# Reading a minibinder's interface with HypA

How does a small helical protein cover an oily patch ringed with charge? This site on the hydrogenase maturation factor HypA, from Planctomycetota, poses that problem: valine, leucine and phenylalanine side chains lie among glutamates and an aspartate, mostly on helices. Structures and outcomes here all come from computation, with no assay behind any verdict.

The target sequence, possibly a single domain, is MHEVALVESLLQSVQEHIHDSGVTGQVRRVEVVIGRLSGVVPEAFRFAFEVLSPDVLGPGCELVIREIPAVCRCRQCGAVSELSEMILYCPRCQSDDVLIEGGRDLLLQSIELDEEAESGDPRPGEPD

The starting binder, 64 residues long, is QLSESEEAKEEYRYMEVFFEIVERRRKKRGGDRPLTSEEMEELFERMAEAFKKFLERRRKAAAQ

The binder's first helix runs past target Val4, Phe47 and Leu52, and its second lies along target Glu43, Phe47 and Val51. Each mutant is made from, and compared with, the best design so far, called the template. All substitutions are in the binder.

## Glu20Gln and Phe54Gln

What happens when glutamine replaces both an acid and an aromatic ring? The mutant is less likely to bind, by the model. In the template, Glu20 rests against target Met1 and Val4, and Phe54 against target Glu43. The mutant has no reliable placement, so the lost charge and the lost ring remain equal suspects.

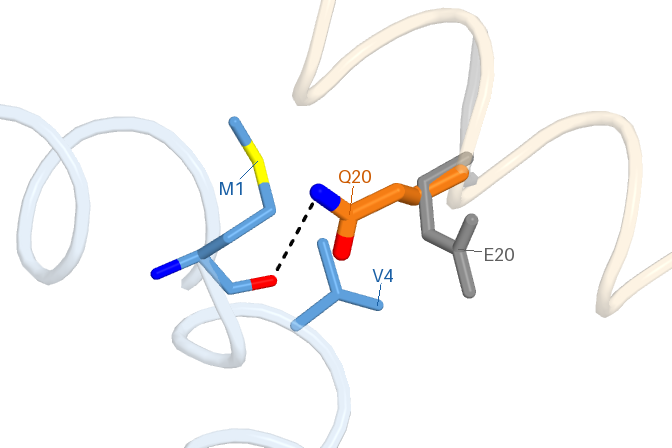
Glu20Gln beside target Met1 and Val4, with the old side chain gray, the new one orange and target residues blue. Here and below, any dashes link polar atoms that lie close in one sampled model; the text counts only contacts that most of the models share.

## Arg13Ala and Ile21Leu

What comes of shortening one first-helix side chain and reshaping another? The pair is predicted to be helpful and enters the template. Arg13 gives up a salt bridge to target Glu3, and the alanine touches target Ala44. Leu21 meets target Val4, Val51 and Leu52, as isoleucine did, while binder Arg25 loses its bridge to target Asp55. Closer nonpolar fit may outweigh exposed ion pairs, though neither substitution can claim the credit alone.

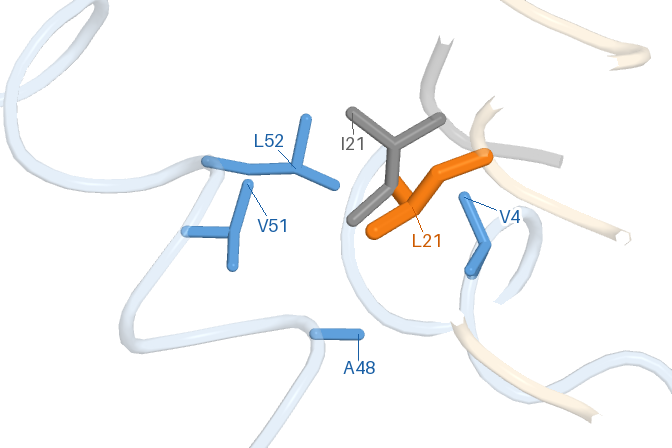
Ile21Leu among target Val4, Ala48, Val51 and Leu52.

## Glu6Ile and Glu20His

How do isoleucine and histidine serve in place of two first-helix glutamates? The model makes binding less likely. Glu6 has no lasting target contact, but Glu20 accepts hydrogen bonds from the backbone of target Val4 and Ala5. A carboxylate suits the free amide groups at the start of a helix, and histidine may substitute poorly, although the mutant's position is too uncertain to tell.

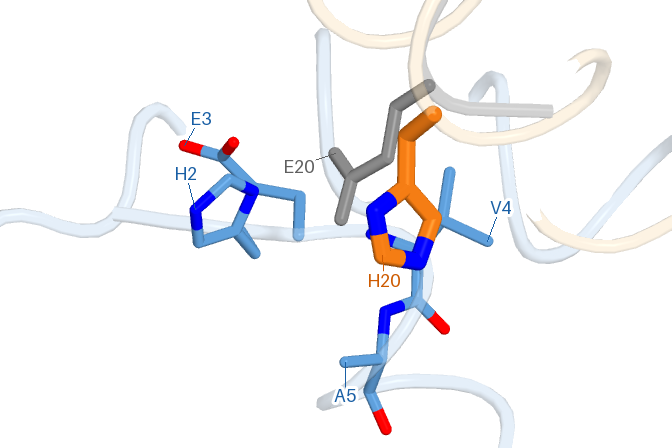
Glu20His, overlaid on the template's pose, near target His2, Glu3, Val4 and Ala5.

## Glu10Arg and Arg24Lys

Suppose one charge is reversed and another moves onto a different side chain? The prediction is harmful. Binder Glu10 lies against target Glu43, so arginine might seem a natural partner. Arg24, however, lies along target Val4 and Ala5 and pairs with target Glu8, an arrangement lysine may not reproduce. No dependable complex emerges to separate these effects.

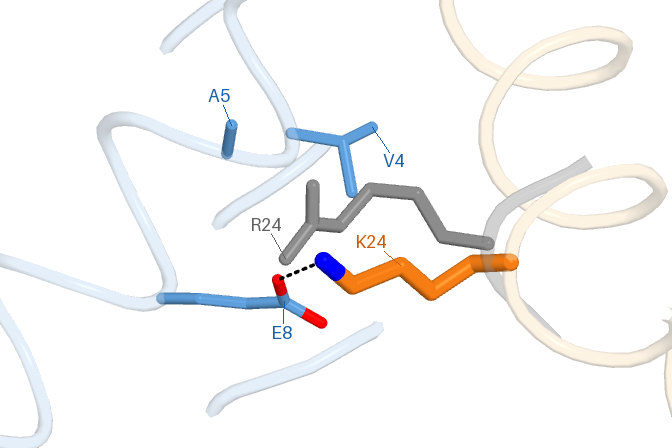
Arg24Lys near target Val4, Ala5 and Glu8.

## Lys9Trp and Glu10Asn

What about a large ring at position 9 and a neutral amide next door? Binding becomes less likely, by the model, and the docking is uncertain. Lys9 has no regular partner on the target. Asparagine removes the like charge near target Glu43, but it is shorter and a poorer helix former than glutamate. Relieving that repulsion evidently guarantees nothing.

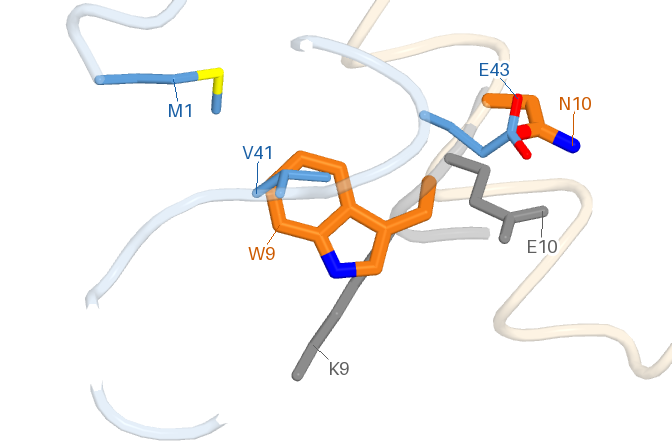
Lys9Trp and Glu10Asn with target Met1, Val41 and Glu43.

## Ala8Met and Lys27Arg

Do two substitutions outside the contact surface matter? They are predicted to help, and both carry forward. Neither first-helix position holds a steady target contact, before or after. Elsewhere, binder Ala13 gains target Val41, Arg24 gains target Leu52, and Met47 trades target Val51 for Phe47. The contacts offer no direct explanation for the gain.

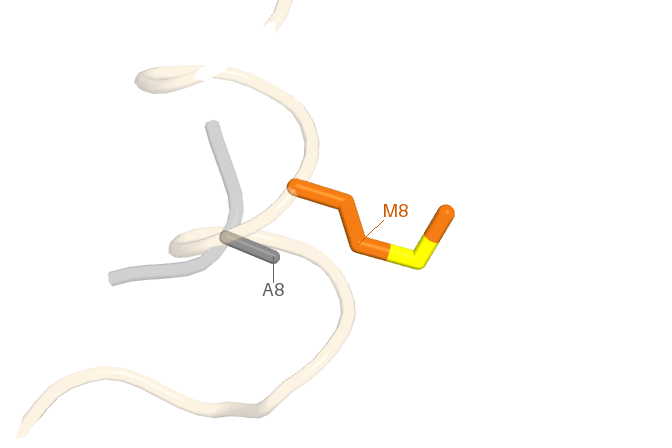
Ala8Met, with no target residue close enough to draw.

## Glu16Leu and Arg46Tyr

How does the binder fare with leucine and tyrosine replacing two charged residues? This mutant is less likely to bind, by the model. Glu16 only grazes target Met1, but binder Arg46, on the second helix, lies against target Val51, hydrogen-bonds to its backbone and pairs with target Asp55. Neither newcomer keeps a steady contact, making the lost arginine the likelier cause.

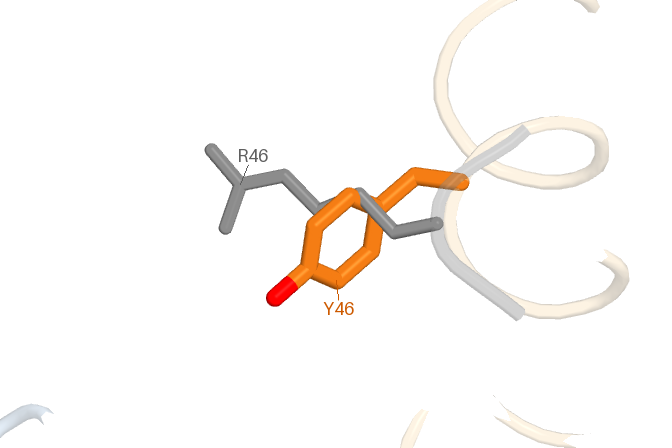
Arg46Tyr, with the template overlaid on the mutant's pose and no target residue close enough to draw.

## Leu21Val and Arg25Lys

What follows from two conservative swaps in the first helix? The model finds them very harmful. Val21 still touches target Val4, Val51 and Leu52, and Lys25 even forms a salt bridge with target Asp55, which Arg25 only brushes. Yet binder Ala13, Arg24 and Met47 lose their contacts with target Val41, Leu52 and Phe47, respectively. The shorter, beta-branched valine may seat the helix less well.

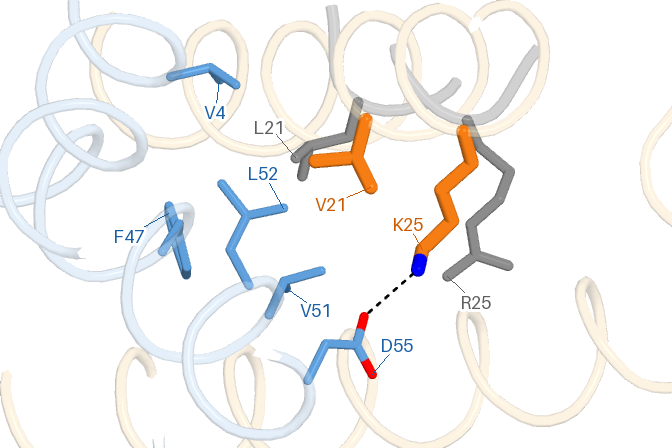
Leu21Val and Arg25Lys with target Val4, Phe47, Val51, Leu52 and Asp55.

## Glu16Phe and Val17Trp

What do two neighboring aromatic rings bring? Predicted binding becomes far less likely, with no trustworthy pose. Glu16 is peripheral, but Val17 nestles among target Ala44, Phe47 and Ala48. Those alanines let the helices approach closely, and tryptophan probably needs more room than they leave.

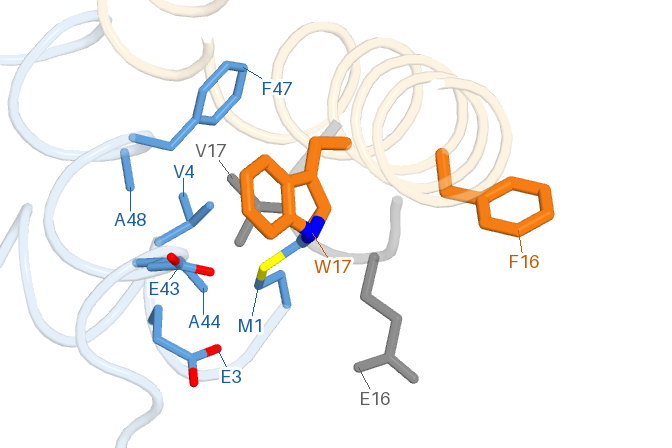
Val17Trp and Glu16Phe near target Met1, Ala44, Phe47 and Ala48.

## Tyr14Phe and Glu20Arg

And if one position sheds a hydroxyl while another reverses its charge? The predicted harm is large. Tyr14 hydrogen-bonds to the backbone of target Glu43 and leans on target Phe47, whereas Phe14 merely skims that ring. Arg20 keeps target Val4 but loses glutamate's hydrogen bond to target His2. A positive charge may suit the start of the target helix poorly, though the weakened packing at 14 could contribute.

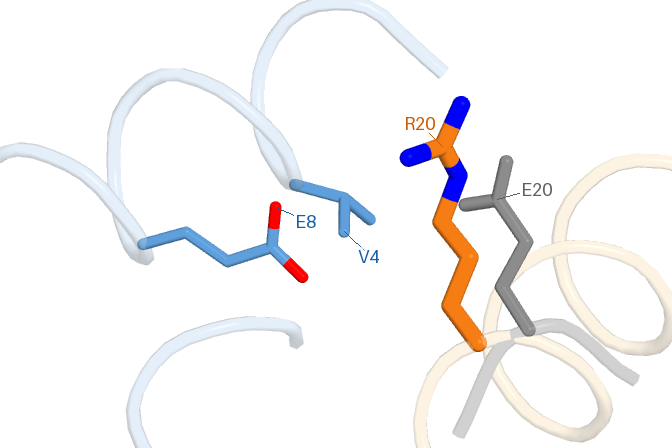
Glu20Arg near target Val4 and Glu8, with the template overlaid on the mutant's pose.

## Leu21Phe and Arg24Ile

How does the patch around target Leu52 receive more hydrophobic bulk? The mutant is much less likely to bind, by the model, and cannot be placed with confidence. Phenylalanine may crowd the space leucine fills between target Val4, Val51 and Leu52, while isoleucine cannot make Arg24's salt bridge to target Glu8.

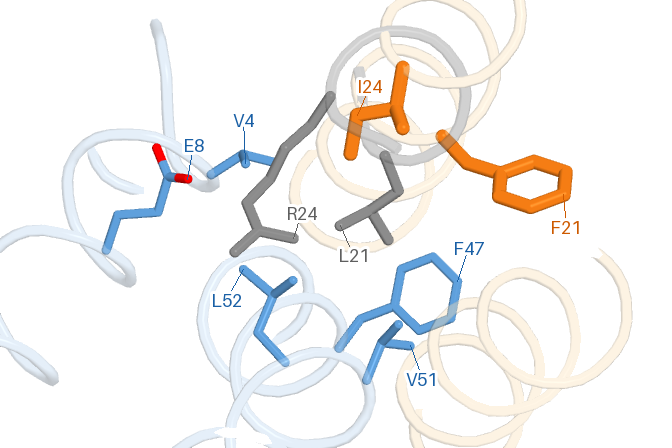
Leu21Phe and Arg24Ile, overlaid on the template's pose, with target Val4, Glu8, Phe47, Val51 and Leu52.

## Ala13Arg and Leu21Ile

What if the starting residues return to these two positions? The reversal is predicted to be very harmful. Arg13 touches target Val41 and Ala44 without recovering its bridge to target Glu3. Ile21 keeps leucine's partners, but binder Arg24 leaves target Leu52. Binder Arg25 regains target Asp55, and binder Glu42 also comes close to that like charge. Both beta-branched residues at 21 now accompany losses, suggesting that shape matters even when the neighbors stay the same.

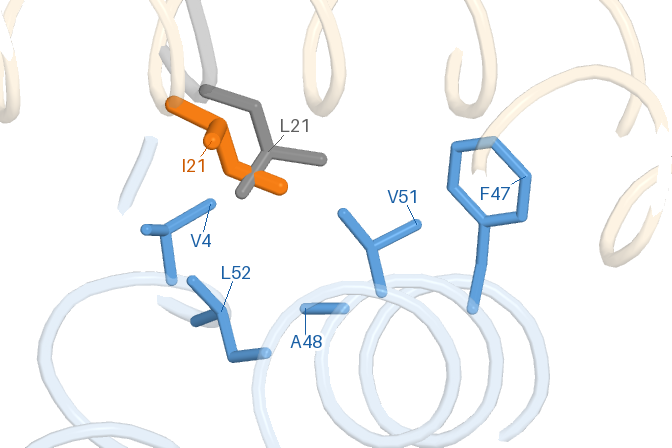
Leu21Ile among target Val4, Phe47, Ala48, Val51 and Leu52.

## Phe54Arg and Arg57Asn

Can the second helix carry its arginine one turn earlier? Modelled binding suffers badly, and no convincing pose appears. Phe54 covers target Glu43, while Arg57 bridges target Glu43 and Glu50 despite lying against target Arg46. Asparagine has neither the reach nor the charge for that job, and Arg54 apparently cannot compensate.

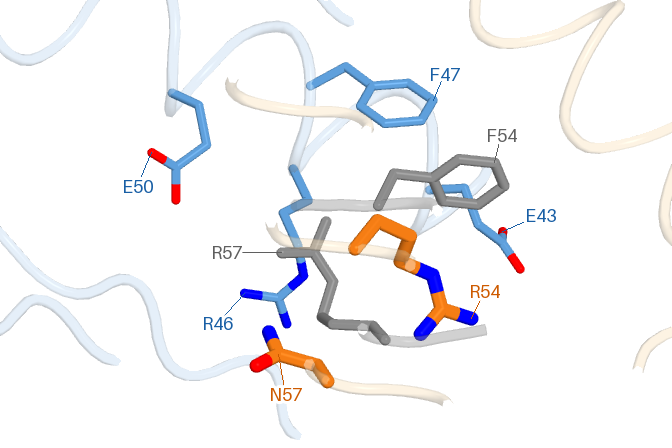
Phe54Arg and Arg57Asn with target Glu43, Arg46, Phe47 and Glu50.

## Met47Tyr and Ala50Arg

What do larger side chains do in the middle of the second helix? They make binding far less likely, by the model. Binder Met47 and Ala50 both press on target Phe47, and Ala50 also meets target Glu50. Arginine could in principle pair with that acid, but crowding seems the likelier effect, although the mutant's placement is unresolved.

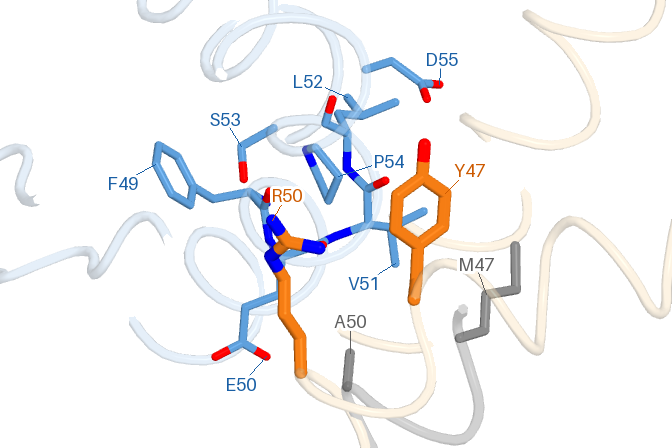
Ala50Arg and Met47Tyr, overlaid on the template's pose, beside target Phe49 through Asp55.

## Arg24Leu and Ala48Glu

What results from removing a charge at the interface and adding one outside it? The pair is predicted to be harmful. Leu24 still touches target Glu8 and Leu52 but forms no salt bridge, and binder Lys28 takes over Glu8. Position 48 stays clear of the target, yet nearby binder Met47 and Ala50 lose target Phe47. With the lysine and isoleucine results, this suggests that position 24 uses arginine's particular reach and charge.

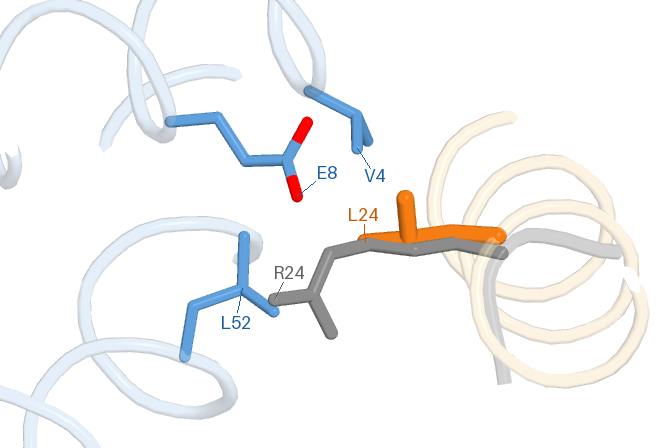
Arg24Leu with target Val4, Glu8 and Leu52.

## Tyr14Ile and Glu20Asp

How do a compact hydrophobic residue and a shorter acid perform? The mutant is more likely to bind, by the model, and becomes the template. Ile14 gives up tyrosine's backbone hydrogen bond but packs against target Ala44 and Phe47. Asp20 keeps target Val4 and loses the bond to target His2. Binder Arg24 shifts from target Leu52 to Val4 and Ala5, and Met47 gains target Val51. Neither hydrogen bond is therefore indispensable, and packing and retained charge may matter more.

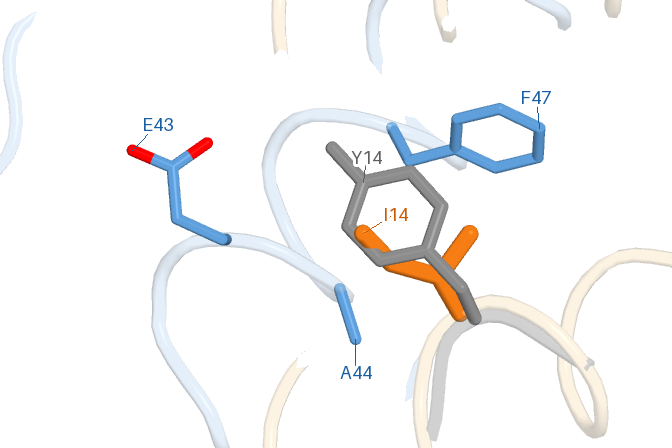
Tyr14Ile beside target Glu43, Ala44 and Phe47.

## Phe18Leu and Phe54Tyr

What changes when one phenylalanine loses its ring and another gains a hydroxyl? Very little: the pair is predicted to be harmless, and the template stands. Phe18 only grazes target Phe47, so leucine forfeits little by losing touch. Tyr54 rests on target Glu43 just as phenylalanine does.

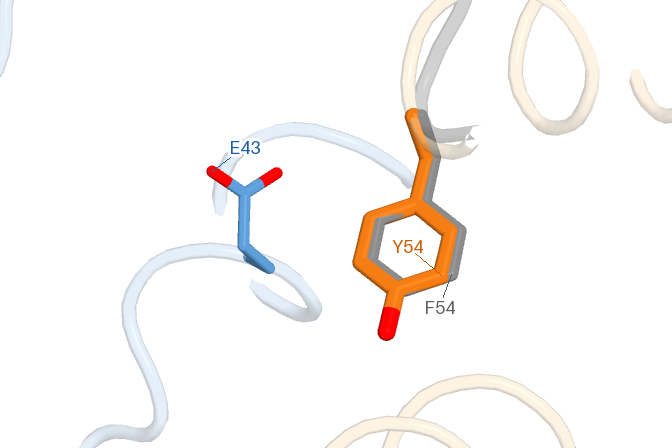
Phe54Tyr beside target Glu43.

## Ala50Ile and Lys53Leu

What does a more hydrophobic second helix achieve? The model rates it less likely to bind. Ile50 adds target Glu43 and Arg46 to alanine's contact with Phe47, while Leu53 loses lysine's faint touch on target Glu50. More contacts need not mean better fit: like arginine, isoleucine may hold the helices apart.

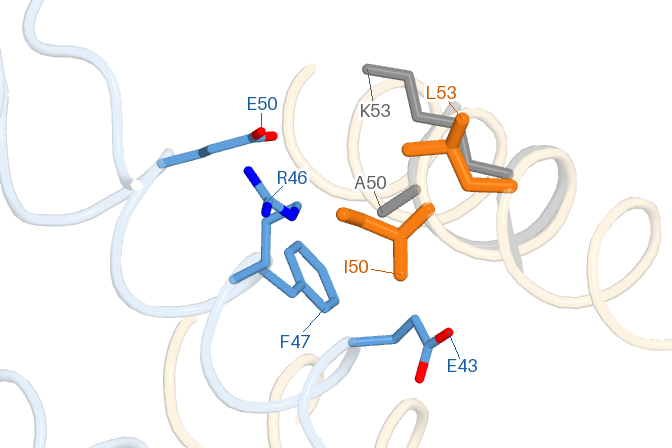
Ala50Ile and Lys53Leu with target Glu43, Arg46, Phe47 and Glu50, the template overlaid on the mutant's pose.

## What HypA asks of a binder

The best design carries Ala8Met, Arg13Ala, Tyr14Ile, Glu20Asp, Ile21Leu and Lys27Arg. It is predicted to be far more likely to bind than the start, with a confidently modelled interface.

Its sequence is QLSESEEMKEEYAIMEVFFDLVERRRRKRGGDRPLTSEEMEELFERMAEAFKKFLERRRKAAAQ

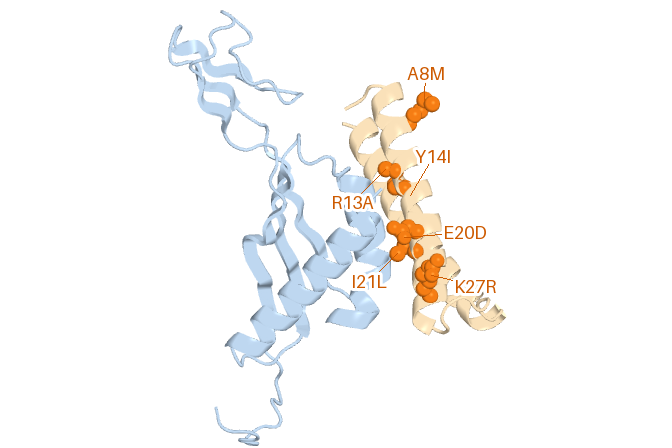
The final complex, with the target pale blue, the binder pale orange and side chains that differ from the start as orange spheres.

Because the substitutions come in pairs, each preference is an inference. The predictions favor a close-fitting nonpolar center: binder Ile14, Val17, Leu21, Met47, Ala50 and Phe51 surround target Phe47, with leucine also reaching target Val4, Val51 and Leu52. They favor alanine at binder position 13, an acid at 20, and either phenylalanine or tyrosine at 54. At the rim, they favor binder arginines at 24, 46 and 57, facing target Glu8, Asp55 and the Glu43–Glu50 pair, respectively.

The predictions argue against extra bulk at 17, 47 and 50, beta-branched or aromatic residues at 21, replacing those three arginines, and gaining a salt bridge at the expense of the central packing.